# Mutations in a nanobody designed against LptA

The target is the lipopolysaccharide export system protein LptA from Halomonas anticariensis.

Target sequence: MTRLFRSPSKPRFPSGLLMAGMLATLAALPVQALESDANAPIEVTADRLDLDEHAGTAIYTGDVDIQQGSMQLTGERVEILRNDAGEVTRITATGDRAYIEQRPAPDEPIVRGWGRKIIYHAAERRVELINQAELHQAHDTFDGGYVQYYLDSRTVQARSDVEGQERQRVRMTLNPEQE

Starting nanobody, numbered sequentially along the chain: QVQLVESGGGLVQAGGSLRLSCAASGRTSKIVMVGWFRQAQGKEREFVATIEVFLDGPYYTNSVKGRFTISRDDATNTVYLQMNSLKPEDTAIYYCAAILSSRAIRRDDEDNYDYWGQGTQVTVSS

The predicted pose of the binder on its target:
């Protein structure tokens, strides 16, 4: 399971011994954990950082740009929560609009999302796009007041009902590749 | 009330490597950013790299991307600059600096850094 916003650590696999008959322990090439976004350095730009070490929270404000591998998150304000183990559990970005992109797998196109509020739930690997929400997944687009997206299953759900805002109708454009 | 001590400088051949260390002591709990700056003879001090302490997020000036790596060891309050593929143009006094204020984290602006080390010389011969 890949975690965004985690310092990368690379597993070390001894070379297997399958290639020498005498060294039958040259294993099938261990599946290198494919370099995921979690193994890439996290690059952060913001005007201000407010830390609360006791609460495990950080608030970045001012033209916030967070990048890790294929993942990019931008907004006017980003709040990040960590649990007691130091693992990021939730990321909340706000802006006009906040923006996220990420490649869900190495051979897949980048998924792009917009919303005035974006919430990433690390345990579920689930993204919520809230208010003026827009998601581009390959050739498909989803618009509405609320869009959620599970990175692992690539499941999209969209709704028009967003509390505190005028109802934003769901619009879905599904573009098949040329028939 | 923060003290920064650099170490690891020296003379190295072009293409070689050095690792600089910046050990922080004192009231370090308010540090939000640690950076490296350098000053070559006859030039103004320039930004090299920084790391913010919440996500260990690095940032580099363009001329060192891919060659230099900044990292942090929280247990020892030490920040490292691994410098690979060194060039004569990297010759400079390298300074460690820290931002203690959460008010500004403009990481390439030396005026935002509250504390500075005394510097360590790096000399790269051709």
């Amino acid at each position: 399971m890949t975690r965004l916003f985690r310092s990368p650590s690379k597993p070390r696999f001894p070379s297997g011994l399958l290639m020498a008959g005498m060294l039958a322990t040259l294993a099938a090439l261990p599946v290198q954990a494919l370099e995921s976004d979690a193994n890439a350095p996290i690059e952060v730009t913001a005007d201000r950082l407010d830390l609360d070490e006791h609460a495990g929270t950080a608030i970045y404000t001012g033209d916030v740009d967070i990048q890790q591998g294929s993942m990019q998150l931008t907004g006017e304000r980003v709040e990040i929560l960590r649990n007691d183990a130091g693992e990021v559990t939730r990321i909340t970005a706000t802006g006009d609009r906040a923006y996220i992109e990420q490649r869900p797998a190495p051979d897949e196109p980048i998924v792009r999302g917009w919303g005035r509020k974006i919430i990433y739930h690390a345990a579920e690997r689930r993204v919520e796009l809230i208010n003026q929400a827009e998601l581009h997944q390959a050739h498909d687009t989803f618009d509405g007041g609320y869009v959620q997206y599970y990175l692992d299953s690539r499941t999209v759900q969209a709704r028009s009902d967003v509390e505190g805002q005028e109802r934003q109708r769901v619009r879905m454009t599904l573009n098949p590749e040329q028939e | 009330q923060v003290q920064l001590v650099e170490s690891g400088g020296g003379l190295v051949q072009a293409g070689g490597s050095l690792r600089l260390s910046c050990a922080a002591s004192g009231r370090t709990s308010k540090i939000v950013m640690v950076g490296w700056f350098r000053q070559a003879q006859g030039k103004e001090r320039e930004f090299v790299a920084t790391i913010e302490v919440f996500l260990d997020g690095p940032y580099y000036t363009n001329s060192v991307k891919g060659r230099f790596t900044i990292s942090r060891d929280d247990a020892t309050n030490t920040v490292y600059l691994q410098m690979n593929s060194l060039k004569p143009e990297d010759t400079a006094i390298y300074y460690c600096a820290a931002i203690l204020s959460s008010r500004a984290i403009r990481r390439d602006d030396e005026d935002n850094y509250d504390y500075w080390g005394q510097g360590t010389q790096v000399t790269v011969s051709s």

All structures and binding outcomes here are computed predictions, not measurements.

## Design 1: R107->P

Binder R107, in CDR3, hydrogen bonds to the backbone of V44 in a target strand. It is mutated to proline, and the predicted outcome is a decline in binding relative to the starting design.

The variant has no reliable placement on the target, so its contacts are unknown. Proline cannot donate a hydrogen bond and restricts the backbone, and either property may be costly in the starting pose. The mutation is not kept.

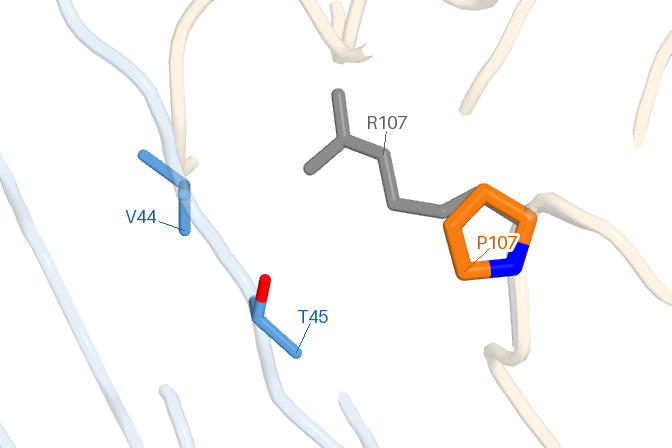
R107->P overlaid on the earlier pose, with the old side chain in gray, the new one in orange and target V44 and T45 in blue. Dashes in these pictures mark polar contacts in a single prediction; only those that persist from model to model count as bonds in the text.

## Design 2: L55->D and R107->P

Binder L55, in CDR2, rests against target I42 and I80, while binder R107 bonds to the target V44 backbone. Carrying L55->D and R107->P, the binder is predicted to interact more weakly than the starting design.

No dependable pose emerges. Aspartate would put a charge against hydrophobic side chains, but R107->P already causes a decline alone, so the part played by L55->D is unresolved. Neither mutation is kept.

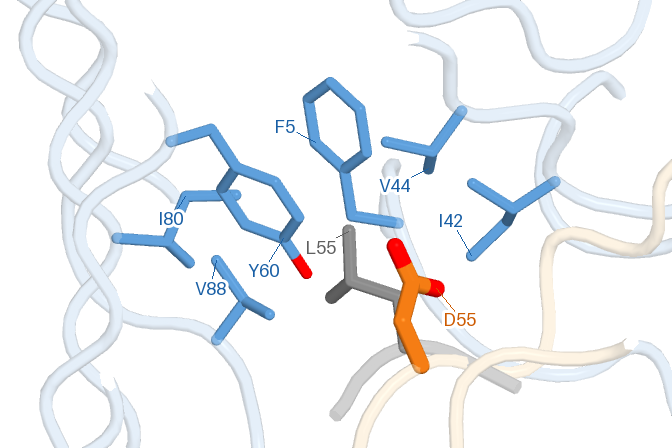
L55->D on the earlier pose, near target I42, V44, Y60 and I80.

## Design 3: F54->S

Binder F54, in CDR2, lies against target L51, T57, A58, Y60, I80 and R82, and its backbone hydrogen bonds to that arginine. The F54->S variant is predicted to be a worse binder than the starting design.

Its position on the target is uncertain. Serine could in principle keep the backbone bond, but it is too small and polar to cover this largely hydrophobic patch, which probably explains the decline. F54 stays.

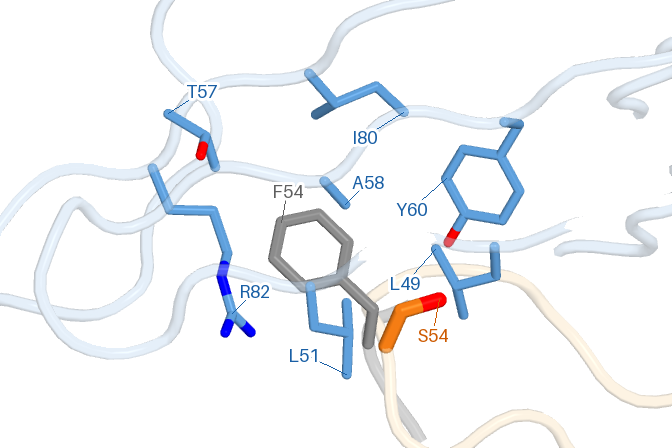
F54->S on the earlier pose, among target L51, T57, A58, Y60, I80 and R82.

## Design 4: D56->E and R107->H

Binder D56, in CDR2, has no persistent target contact, whereas binder R107 reaches the backbone of target V44. With D56->E and R107->H, the modelled association is disfavored relative to the starting design.

The new contacts cannot be assigned. Glutamate preserves the charge at position 56, while histidine may be too short to replace the arginine's hydrogen bond, although neither mutation is tested alone. Both are dropped.

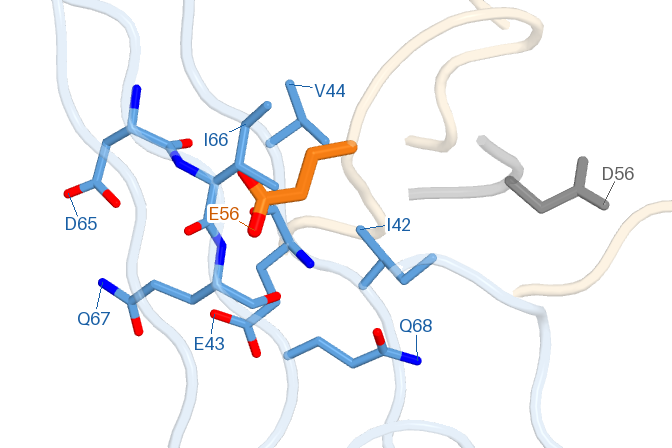
D56->E on the earlier pose, with target I42 to V44 and D65 to Q68.

## Design 5: V32->K

Binder V32, in CDR1, contacts target L49 and L51. When it becomes lysine, predicted binding declines from that of the starting design.

The variant finds no well-defined pose. A long, charged side chain is probably a poor partner for these leucines, which offer nothing to offset the cost of removing water from its amino group. V32 is retained.

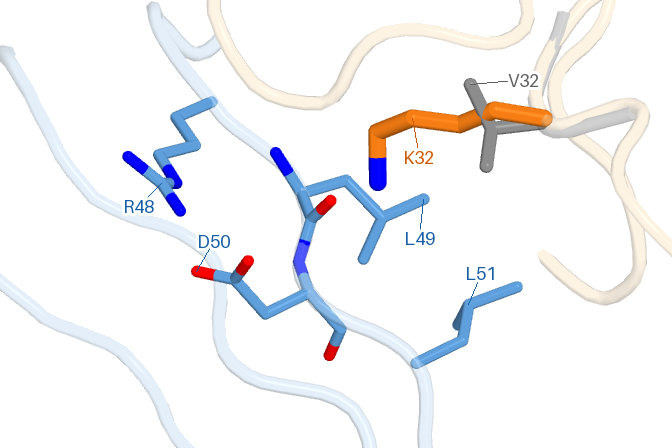
V32->K on the earlier pose, beside target R48, L49, D50 and L51.

## Design 6: L55->R and R107->Q

These mutations replace the binder leucine that touches target I42 and I80 and the binder arginine that bonds to target V44. The computed interaction is weaker than that of the starting design, which remains the best design so far.

The complex is too uncertain to interpret. Arginine, like aspartate, may be ill suited to the nonpolar surroundings of position 55, and glutamine may fall short of the target backbone. The two effects cannot be separated.

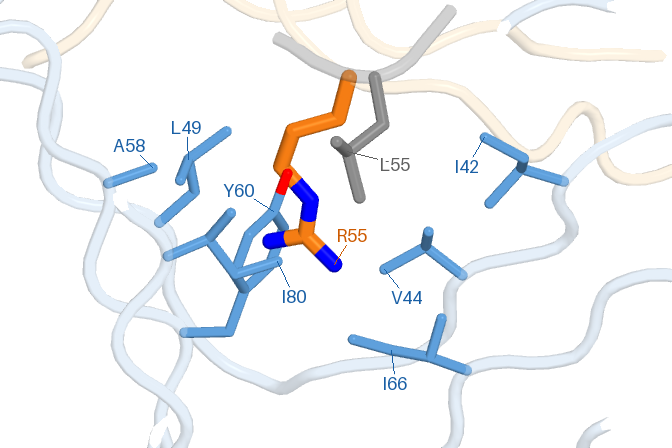
L55->R on the earlier pose, near target I42, V44, Y60 and I80.

## Design 7: P58->T and D114->N

Binder P58, in CDR2, sits against target P41, and binder D114, in CDR3, makes no lasting contact. The variant with P58->T and D114->N is predicted to be a better binder than the starting design.

The pose shifts, and T58 forms backbone-to-backbone hydrogen bonds with target I42 and V44, while its side chain bonds to the I42 backbone. Binder F54 also gains contact with target G56. N114 has no steady partner.

Threonine supplies the backbone NH that proline lacks and is well suited to extended conformations, so it plausibly helps CDR2 pair with the target strand. An indirect contribution from N114 cannot be excluded. Both mutations are carried forward.

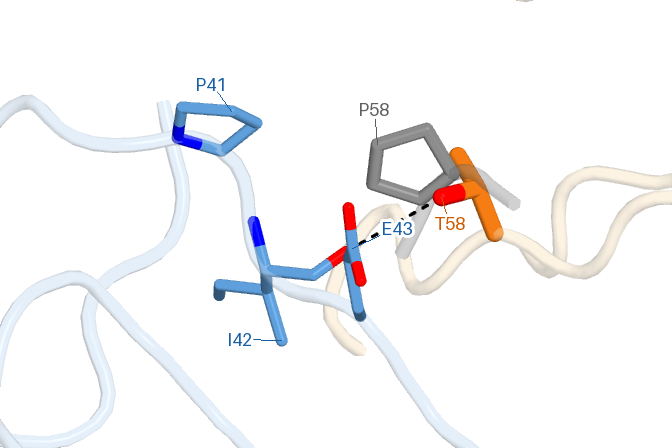
P58->T beside target P41, I42 and E43.

## Design 8: F54->D and L55->E

In the shifted pose, binder F54 contacts target L51, G56, T57, A58, I80 and R82, and binder L55 contacts target L4, Y60 and I80. With F54->D and L55->E, the predicted association is strongly disfavored relative to the best design so far.

No credible placement is found. Adjacent carboxylates would replace hydrophobic packing with charges that are costly to bury and may repel each other. The pair is discarded.

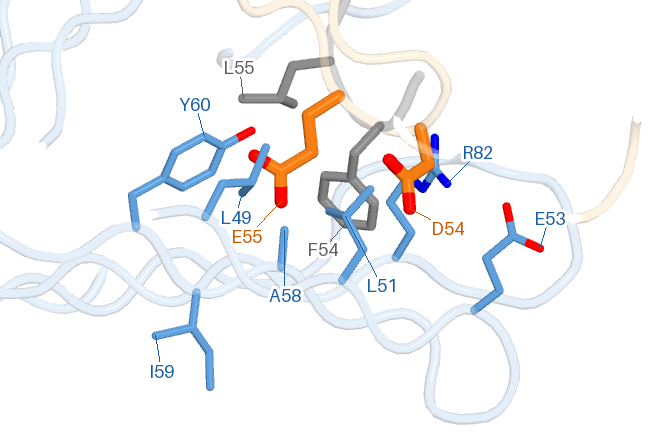
F54->D and L55->E on the earlier pose, near target L49, L51, A58, Y60 and R82.

## Design 9: L55->G

Binder L55, which lies against target L4, Y60 and I80, is mutated to glycine. The result is a large decline in predicted binding from the best design so far.

The variant's contacts are unresolved, but this single mutation shows that position 55 matters even when no charge is introduced. Lost hydrophobic packing is the likely cause, perhaps compounded by a more flexible loop. L55 stays.

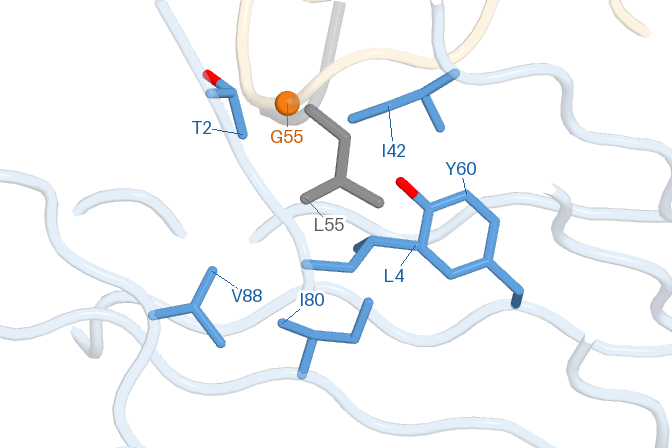
L55->G on the earlier pose, with target L4, I42, Y60 and I80.

## Design 10: L55->D and I105->L

Binder L55 sits on target L4, Y60 and I80, while binder I105, in CDR3, only grazes target D47, R48 and L49. Carrying L55->D and I105->L, the binder is expected to interact much more weakly than the best design so far.

There is no trustworthy pose to inspect. Given the glycine result, losing L55 could be enough to explain the decline, although the more conservative I105->L may contribute. Neither is kept.

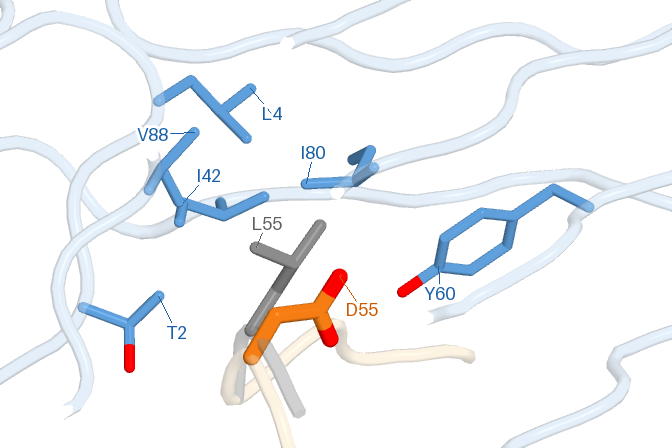
L55->D on the earlier pose, with target L4, I42, Y60 and I80.

## Design 11: F54->S

Serine again replaces binder F54, whose ring now covers target L51, G56, T57, A58, I80 and R82. The variant is predicted to be a far worse binder than the best design so far and is dropped.

Once more it cannot be placed with confidence. A decline in both backgrounds suggests that the ring anchors CDR2 in either pose.

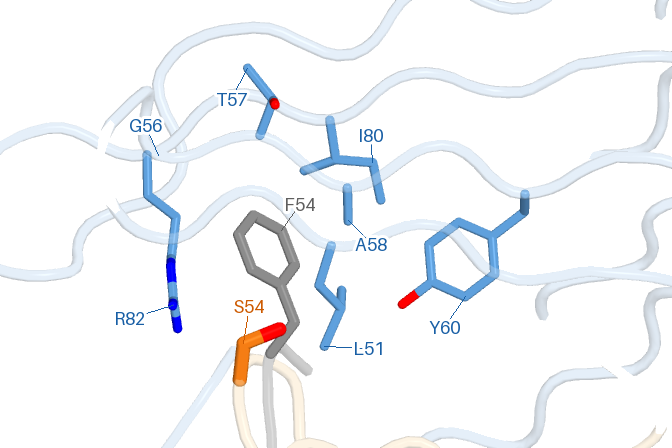
F54->S on the earlier pose, among target L51, G56, T57, A58, I80 and R82.

## Design 12: T28->V and R106->K

Binder T28, in CDR1, has no stable target contact, and binder R106, in CDR3, lightly brushes target D47. With T28->V and R106->K, the modelled association is strongly favored over that of the best design so far.

The pose shifts again. Binder K106 lies against target R48, binder R107 gains contact with target L49, and binder F54 loses contact with target L51. V28 remains away from the target.

The gain may come from a reseating of CDR3 along the target strand. The contacts do not explain its size, and neither mutation can be credited alone. Both are carried forward.

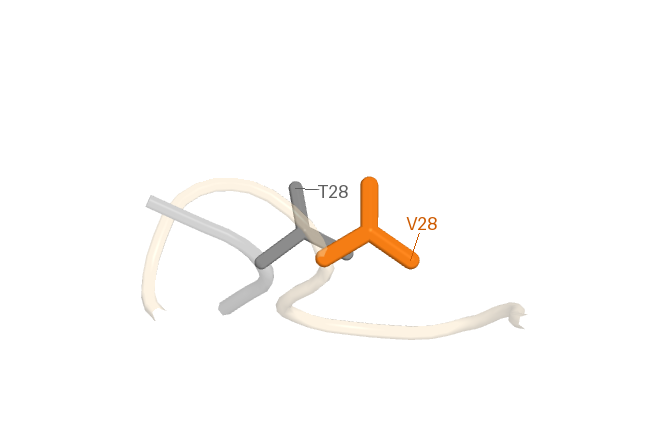
T28->V, with no target residue close enough to be drawn.

## Design 13: G57->T and T58->G

Binder G57, in CDR2, makes marginal contact with target I42 and V44, whose backbones hydrogen bond with binder T58. The mutations G57->T and T58->G swap these neighbors, and predicted binding is essentially unchanged from the best design so far.

In a shifted pose, T57 bonds to the target I42 backbone and contacts I42 and E43, while G58 has no steady contact. Binder V32 gains target L49 and L51, and binder F54 regains L51. Binder L55 and Y59 lose target Y60 and T45 respectively, and binder I105 loses its backbone bond to target L49.

These gains and losses appear to cancel, with threonine engaging the same strand from either position. The swap is not kept.

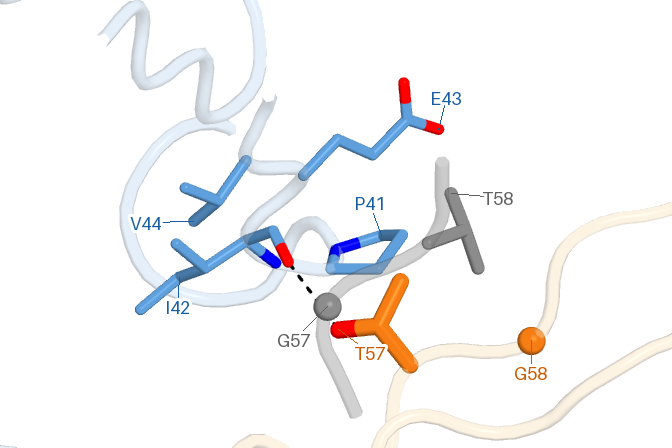
G57->T and T58->G alongside target P41, I42, E43 and V44.

## Design 14: R107->P

In the best design so far, binder R107 rests against target L49. Carrying R107->P, the binder forms a predicted interaction that is much stronger than that design's.

P107 itself only skims target A46 and D47. Elsewhere, binder V32 gains contact with target L51 and binder E52 with target L49 and Y60, while binder Y59 loses target T45.

The same mutation lowers predicted binding in the starting design, where arginine bonds to the target V44 backbone. Here that bond is already absent, so proline may cost little while holding CDR3 in a shape that lets other residues fit more closely. The mutation is carried forward.

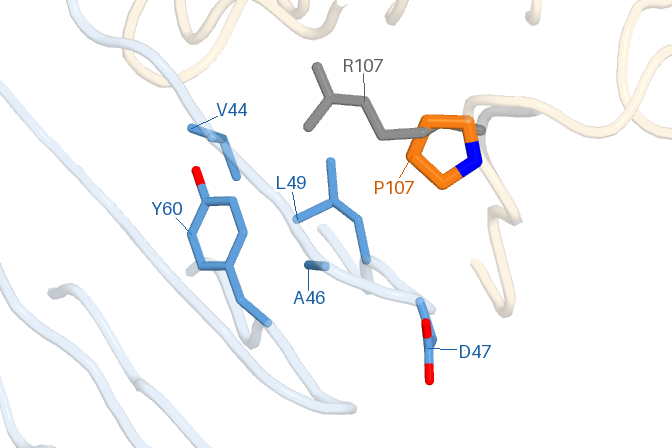
R107->P near target V44, A46, D47, L49 and Y60.

## Design 15: I105->V and K106->R

Binder I105 contacts target L49 and pairs with its backbone, while binder K106 makes slight contact with target D47. The variant with I105->V and K106->R is predicted to bind about as well as the best design so far.

V105 keeps both interactions with target L49, and R106 touches D47 as lightly as lysine does. Valine probably serves because it is also hydrophobic and beta-branched, and lysine does not seem essential in this background. Neither mutation is kept.

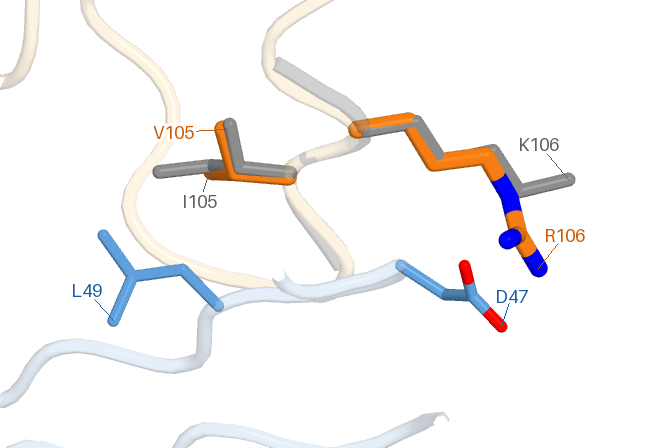
I105->V and K106->R beside target D47 and L49.

## The final design and what the target favors

Design 14 is the best overall, with predicted binding far better than that of the starting nanobody. It carries T28->V, P58->T, R106->K, R107->P and D114->N.

Final sequence: QVQLVESGGGLVQAGGSLRLSCAASGRVSKIVMVGWFRQAQGKEREFVATIEVFLDGTYYTNSVKGRFTISRDDATNTVYLQMNSLKPEDTAIYYCAAILSSRAIKPDDEDNYNYWGQGTQVTVSS

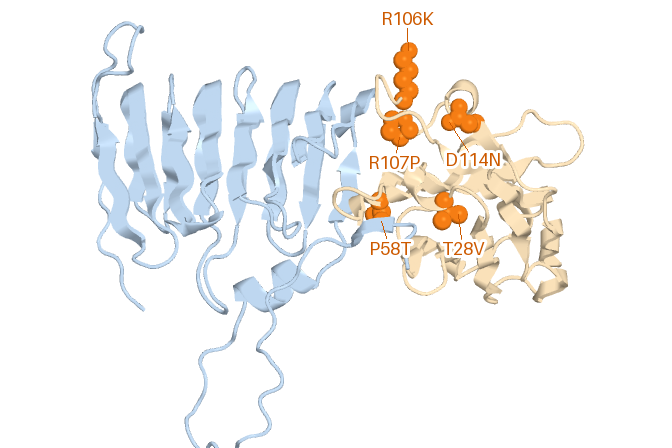
The whole final complex, with the target in pale blue, the binder in pale orange and the side chains that differ from the start as orange spheres.

The predictions favor hydrophobic coverage of the target's strands. An aromatic ring at binder position 54 covers target L51, G56 to A58, I80 and R82. Leucine at 55 meets target Y60 and I80, and a small nonpolar residue at 32 meets target L51. Binder E52 adds packing against target L49 and a hydrogen bond to target Y60.

They also favor backbone pairing alongside this patch. In CDR2, T58 pairs with target I42 and V44, supported by binder Y59 and Y60 against target V44 and E43, although an arrangement with T57 and G58 does about as well. In CDR3, the backbones of S102, A104 and I105 bond to target L51, D50 and L49 respectively, and either isoleucine or valine appears to suit position 105.

The changes to avoid, on these predictions, are small or charged residues at binder positions 54 and 55 and lysine at 32. Proline at 107 is disfavored in the starting design but strongly favored once the other mutations are present, so a rejected mutation can be worth retesting after the pose has moved.